The target is a CheW-like domain-containing protein from Pseudomonadota.

Target sequence: MIEDAKSSRAWLLDFGEGLQAAIGYHEMLQVLLSAKLFEVPCTPQYCREVFIFQNDILPVFDLSSLLVREKITPLMDQVLGIALYQENPSHPIRYAALRLASMPQSIFVSDEQACDLPADQDYWKPFALSSFSRDEVVIPIIDLGYLFSEEFNAFKYGESD

Starting minibinder: MTLREFRELLAGGMTPEEIIEDFARGYEEAKRYAEEPLTIRDYIREHPKELNQEALAGLMSADPEDREEAQAYFRALLKLLQ

Co-folded model of the target and the binder:
Amino acid sequence: MIEDAKSSRAWLLDFGEGLQAAIGYHEMLQVLLSAKLFEVPCTPQYCREVFIFQNDILPVFDLSSLLVREKITPLMDQVLGIALYQENPSHPIRYAALRLASMPQSIFVSDEQACDLPADQDYWKPFALSSFSRDEVVIPIIDLGYLFSEEFNAFKYGESD
Amino acid sequence: MTLREFRELLAGGMTPEEIIEDFARGYEEAKRYAEEPLTIRDYIREHPKELNQEALAGLMSADPEDREEAQAYFRALLKLLQ
């Protein structure tokens, strides 16, 4: 009987530069190819663009620019994930955008895969709810509520010109 | 200009469009007297530099009034940048 839900569906996200992370299956609203992004000057390096979605302007987060000082392979405007977050249960669900290097992959993650982040991935710790091992790689599960919070973004968690 | 200053102009009765248009007039004046070509993006880097960072955080604020003000700001800015 598989009713105890020992595994959960998730999206495995590829941010480029060897960076992968996961979010819950219901935290990805939509994936867009060839989205039109609008560059905004004088924003943090990890959020140089905005995107118009359903008459709202969304920030576009580029986690590789947040986490890697010098990028080897520039991202093209090819894959954009519209993610959902909620600051607390009394507030409406909101959304923001993530630049992705490739199409998200639907995966299953079981409690038995849980592990600690290794020291060479410590840069994920501010954003990671937990982590799991898959195919000999440790993958963090992102705290979208914190990533898209005003608190994180007001402190300029990356370089800004 | 800061996001606080933008809010004060709004409270004083200016629309976001009027505020951004006034900023754009400052740019055209600066461009006229610049010794080298001056683009709008270069001008923005020298003027309301902090506003875009603050407005970005405002898009994600828990306060709906802050979110609406940031939305209004970015809508006007995108029209200017087209």

Every structure and outcome here comes from a computer prediction, and none has been measured in the lab.

## Round 1

Q: What happens when the binder receives M60T and L78K?

A: The design ranks worse, and no reliable pose emerges. Originally, M60 in helix 3 rests against target P59, F61 and F148, and L78 in helix 4 against target F38, V50 and I52. Both patches are hydrophobic, so the short polar threonine, the charged lysine or both may fit poorly.

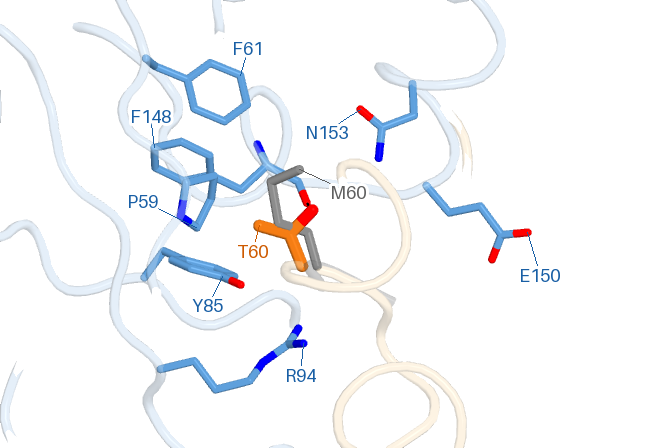
M60T near target P59, F61 and F148, with the old side chain gray, the new one orange and target residues blue. Dashes in these pictures mark polar contacts in a single prediction; the text counts only contacts that most of the models share.

## Round 2

Q: How does the starting design fare with M60A, R75E and L78V?

A: Predicted binding is weaker. A60 gains a backbone hydrogen bond to target R94 but gives up methionine's hydrophobic contacts. V78 reaches only target F38, and E75, in helix 4, loses arginine's hydrogen bond to the target N55 backbone. Any of these losses could contribute.

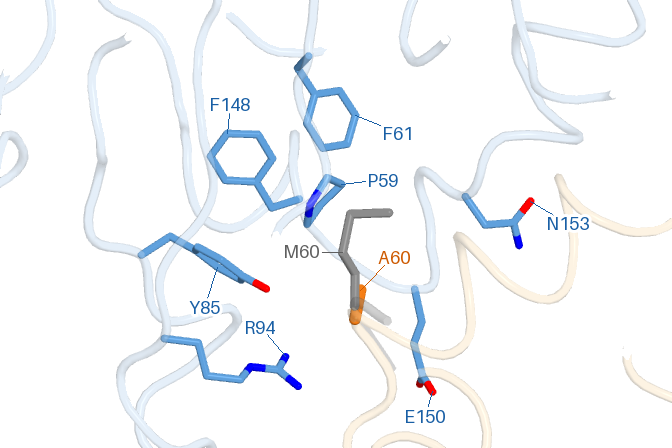
M60A near target P59, F61, R94 and F148.

## Round 3

Q: What do L59V and L81R do?

A: They are predicted to be very damaging, leaving the pose uncertain. Binder L59, in helix 3, normally leans on target P59, while L81, in helix 4, only grazes target E39 and P41. Valine's shorter reach may matter, but arginine's effect cannot be separated from it.

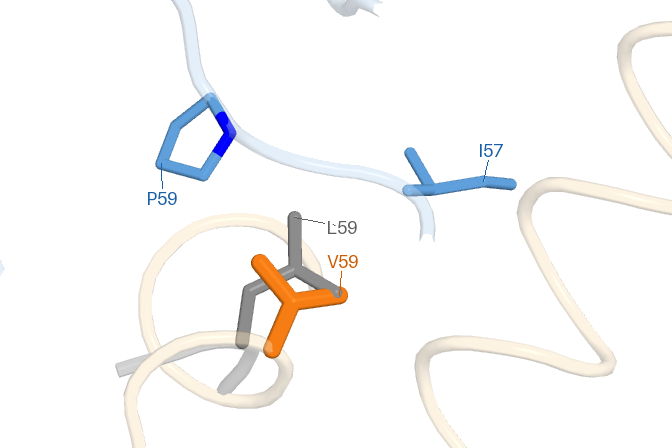
L59V beside target I57 and P59.

## Round 4

Q: Helix 3 takes N52L, A57N and L59F. What follows?

A: The design ranks far worse, with no dependable placement. The mutations remove N52, which touches target V40 and C42 and hydrogen-bonds to the target P41 backbone. They also enlarge A57, near target E150, and L59. Crowding is plausible, though its source is unresolved.

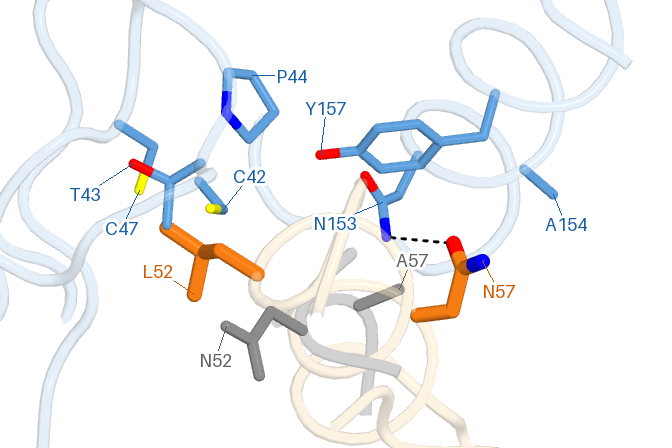
N52L and A57N with target C42, T43, P44 and N153.

## Round 5

Q: How do K49P and Q53R, both in helix 3, affect the design?

A: Predicted binding is stronger, making this the best design so far. Q53 only skims the target's C42–P44 loop. R53 lies against target P44 and K156, forms a salt bridge with target E159 and shares a backbone hydrogen bond with target C42. P49 touches that cysteine less than lysine does. Arginine's reach and charge offer a likely explanation, although proline may also help.

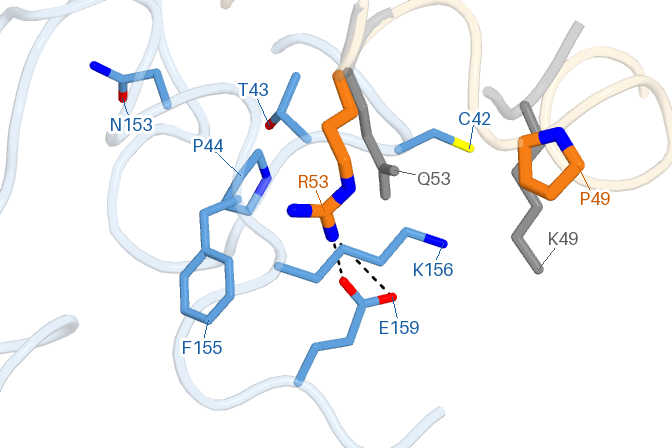
Q53R and K49P with target C42, P44, K156 and E159.

## Round 6

Q: With K49P and Q53R carried forward, what about R53H and R67I?

A: The pair ranks worse. H53 keeps only the contact with target P44. In helix 4, I67 still touches target R94 and ends the close approach of like charges. Any relief from repulsion seems outweighed, perhaps by the interactions lost at position 53.

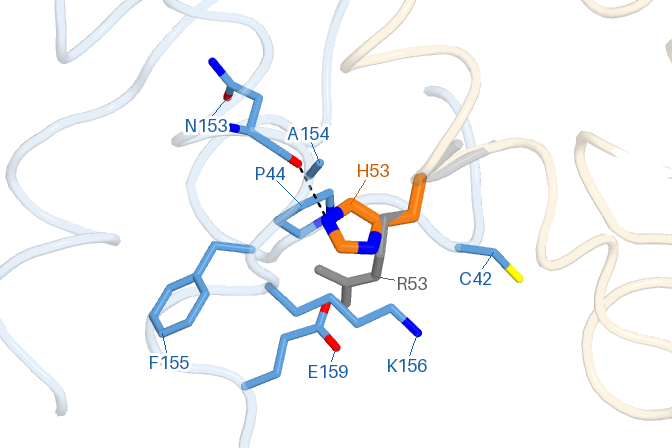
R53H with target C42, P44, K156 and E159.

## Round 7

Q: What comes of F74R and L78Q in helix 4?

A: Predicted binding is much weaker, and the model cannot settle on a pose. In the best design so far, F74 covers target V40 and I57, and L78 covers target F38, V50, I52 and I57. Burying charged or polar groups on this nonpolar surface is probably costly.

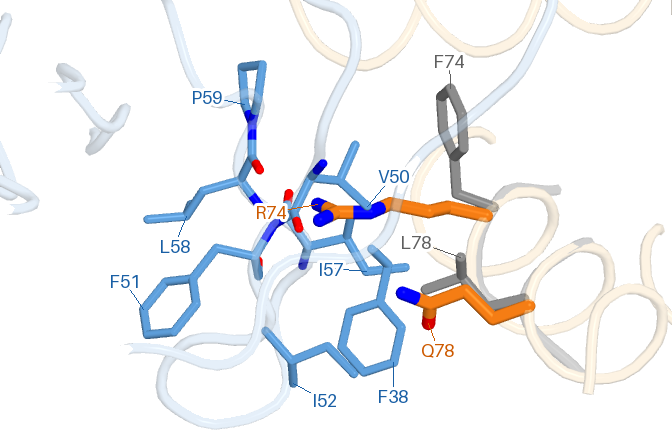
L78Q and F74R laid onto the earlier design's pose, with target F38, V50, I52 and I57.

## Round 8

Q: What is the effect of R45Q and R75E?

A: The design ranks worse. Position 45, in helix 3, touches target C42 either way. E75, however, loses arginine's hydrogen bond to target N55 and salt bridge with target D56, and only brushes target I57. Placing a negative charge near an aspartate is the likelier cause.

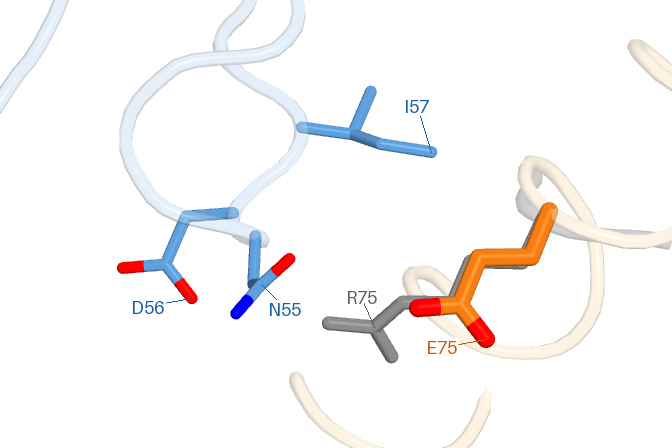
R75E beside target N55, D56 and I57.

## Round 9

Q: What does M60L do alone?

A: It is predicted to be tolerated, with no clear gain, and M60 stays. Leucine drops the contact with target N153 but preserves those with target P59, F61 and F148, along with the backbone hydrogen bond to target R94. A sizeable hydrophobic side chain appears sufficient.

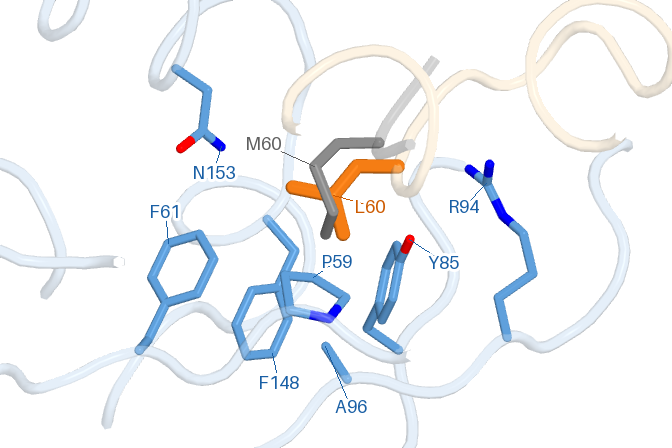
M60L with target P59, F61, R94 and F148.

## Round 10

Q: How do L56F, M60K and L78F fare together?

A: They rank far worse and yield no trustworthy pose. L56, in helix 3, normally sits against target P44, C47 and P59. Lysine brings charge to M60's hydrophobic patch, and either new ring could crowd its site, so the cause remains open.

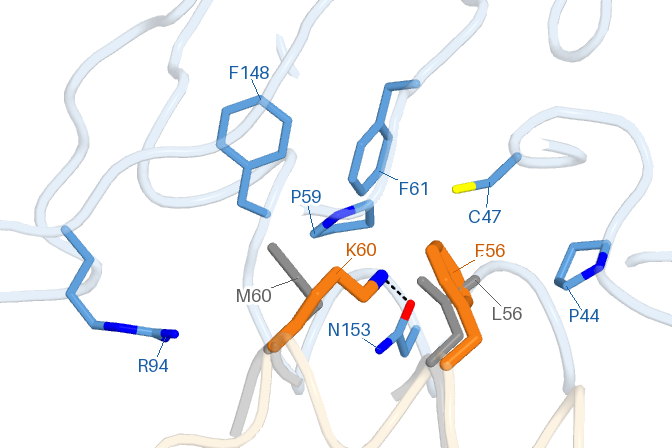
M60K and L56F with target P44, C47, P59, F61 and F148.

## Round 11

Q: What happens with N52V?

A: It is predicted to be advantageous and joins the best design so far. Valine keeps the contact with target C42 while losing the one with target V40 and the hydrogen bond to target P41. Elsewhere, binder L56 gains target T43, L59 takes over from it at target P59, and R53 forms a salt bridge with target D161. A compact nonpolar residue may let the helix seat better.

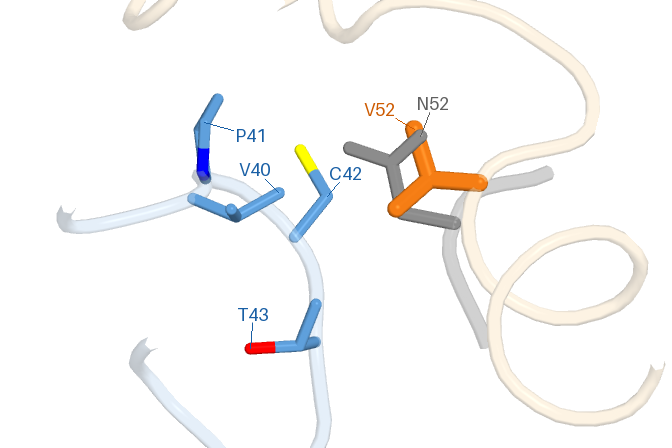
N52V beside target V40, P41, C42 and T43.

## Round 12

Q: How does the design respond to Q71E in helix 4?

A: Predicted binding weakens. Glutamate retains glutamine's hydrogen bond to the target I57 backbone but puts a negative charge beside target D56, which probably repels it. Binder R53 also loses its salt bridge with target D161.

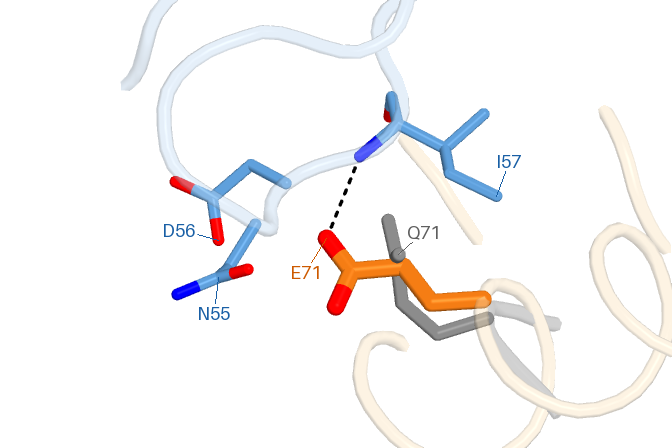
Q71E beside target N55, D56 and I57.

## Round 13

Q: What does L59F do by itself?

A: It ranks far worse. The ring touches target I57 as well as target P59, but binder F74 loses target I57 and binder L78 loses target F38. The extra bulk seems to disturb helix 4's hydrophobic contacts, which may also help explain round 4.

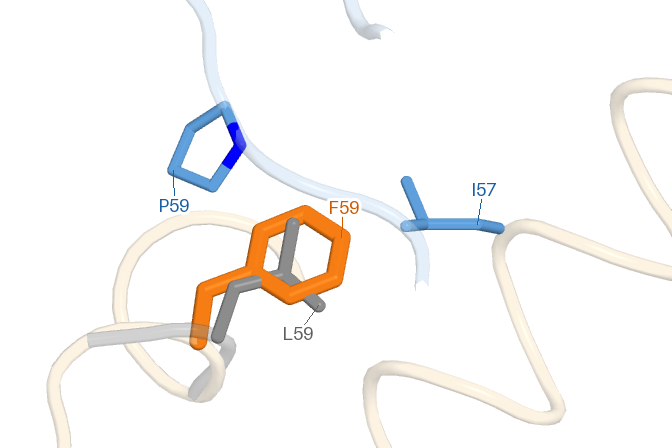
L59F beside target I57 and P59.

## Round 14

Q: What results from L9E, P48L and Q71N?

A: The design ranks better, and all three mutations are kept. Position 9, in helix 1, has no steady target contact before or after. L48, in helix 3, touches target C42 less than proline does, while binder R45 and P49 gain contact with it and R41 with target P41. N71 keeps the hydrogen bond to target I57 but sheds glutamine's packing. Helix 3 may be resettling, though the contacts do not reveal which mutation helps.

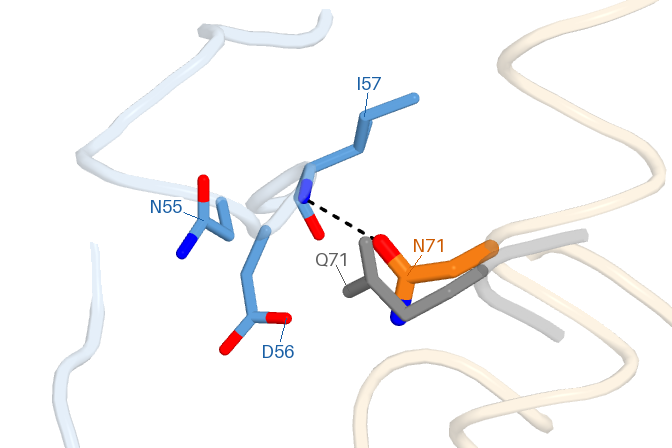
Q71N beside target N55, D56 and I57.

## Round 15

Q: What is the outcome of K31R, P37E and L51Q?

A: Predicted binding is essentially unchanged, so they are not adopted. These binder positions, in helix 2, a loop and helix 3 respectively, make no lasting target contact in either form, which probably explains the indifference.

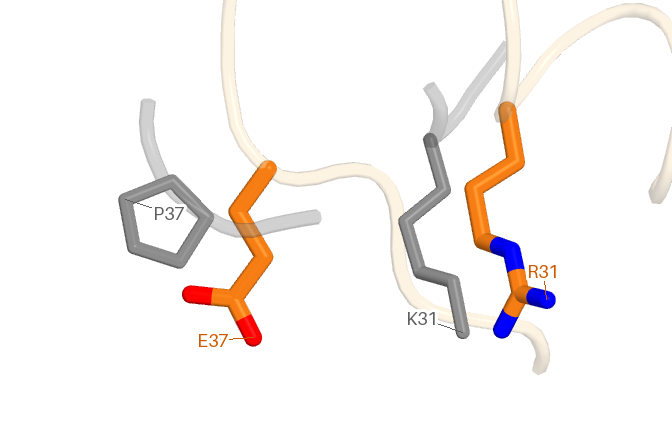
K31R and P37E, with no target residue close enough to be drawn.

## Round 16

Q: How does L59S fare?

A: It is predicted to be damaging. Leucine nestles against target I57 and P59, which serine hardly reaches, and neighboring M60 loses target Y85 and F148. With phenylalanine also ranking worse, this site seems to favor a medium-sized hydrophobic residue.

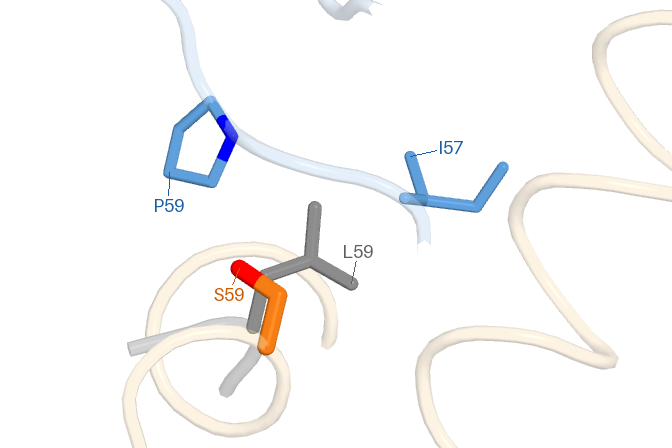
L59S beside target I57 and P59.

## Round 17

Q: What does L56F do on its own?

A: The ranking is about the same, and L56 stays. Phenylalanine keeps target P44 and C47 and trades target T43, P59 and F155 for N153 and Y157. There appears to be room for a ring, which points toward M60K or L78F in round 10, although the surrounding sequence has since changed.

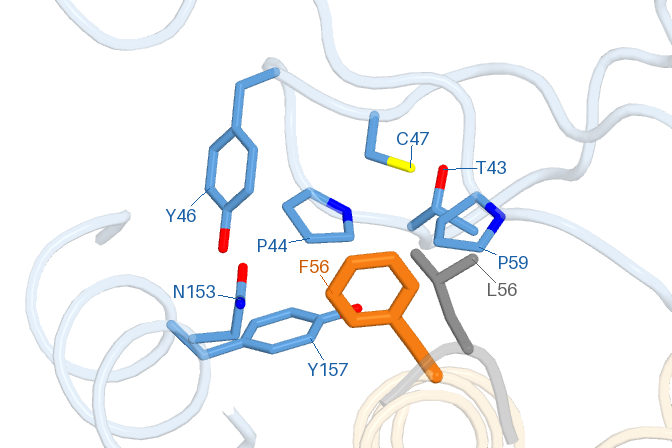
L56F with target P44, C47, N153 and Y157.

## What this target wants

The best design overall comes from round 14 and ranks far better than the start, with a confidently predicted interface. It carries L9E, P48L, K49P, N52V, Q53R and Q71N.

Final minibinder: MTLREFREELAGGMTPEEIIEDFARGYEEAKRYAEEPLTIRDYIREHLPELVREALAGLMSADPEDREEANAYFRALLKLLQ

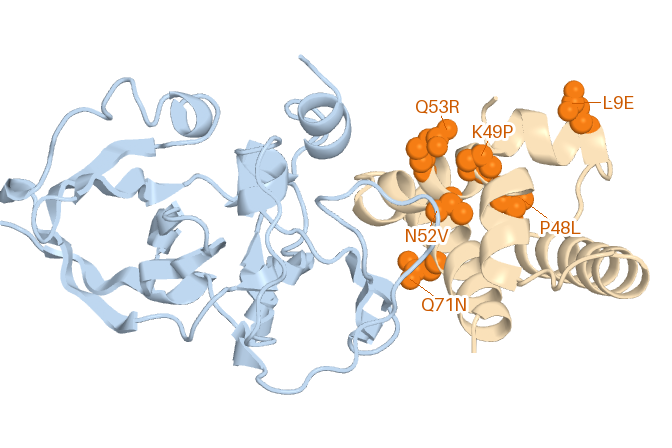
The final complex, with the target pale blue, the binder pale orange and side chains that differ from the start as orange spheres.

The predictions favor a hydrophobic face across binder helices 3 and 4. They prefer leucine at 59, against target I57 and P59, and methionine or leucine at 60, against target P59, F61 and F148. Position 56 accepts leucine or phenylalanine, and valine outranks asparagine at 52, beside target C42. F74 and L78 cover target F38, V40, V50, I52 and I57 and look worth keeping, though they are changed only in combinations.

Around this face, the predictions favor a neutral amide at 71 and, more tentatively, arginine at 75, hydrogen-bonding to the target backbone at I57 and N55 respectively. Arginine at 53 may help, but its salt bridges are not steady in the final design. The predictions argue against negative charge near target D56, a bulky ring or small polar residue at 59, and probably small, polar or charged replacements at 60, 74 and 78.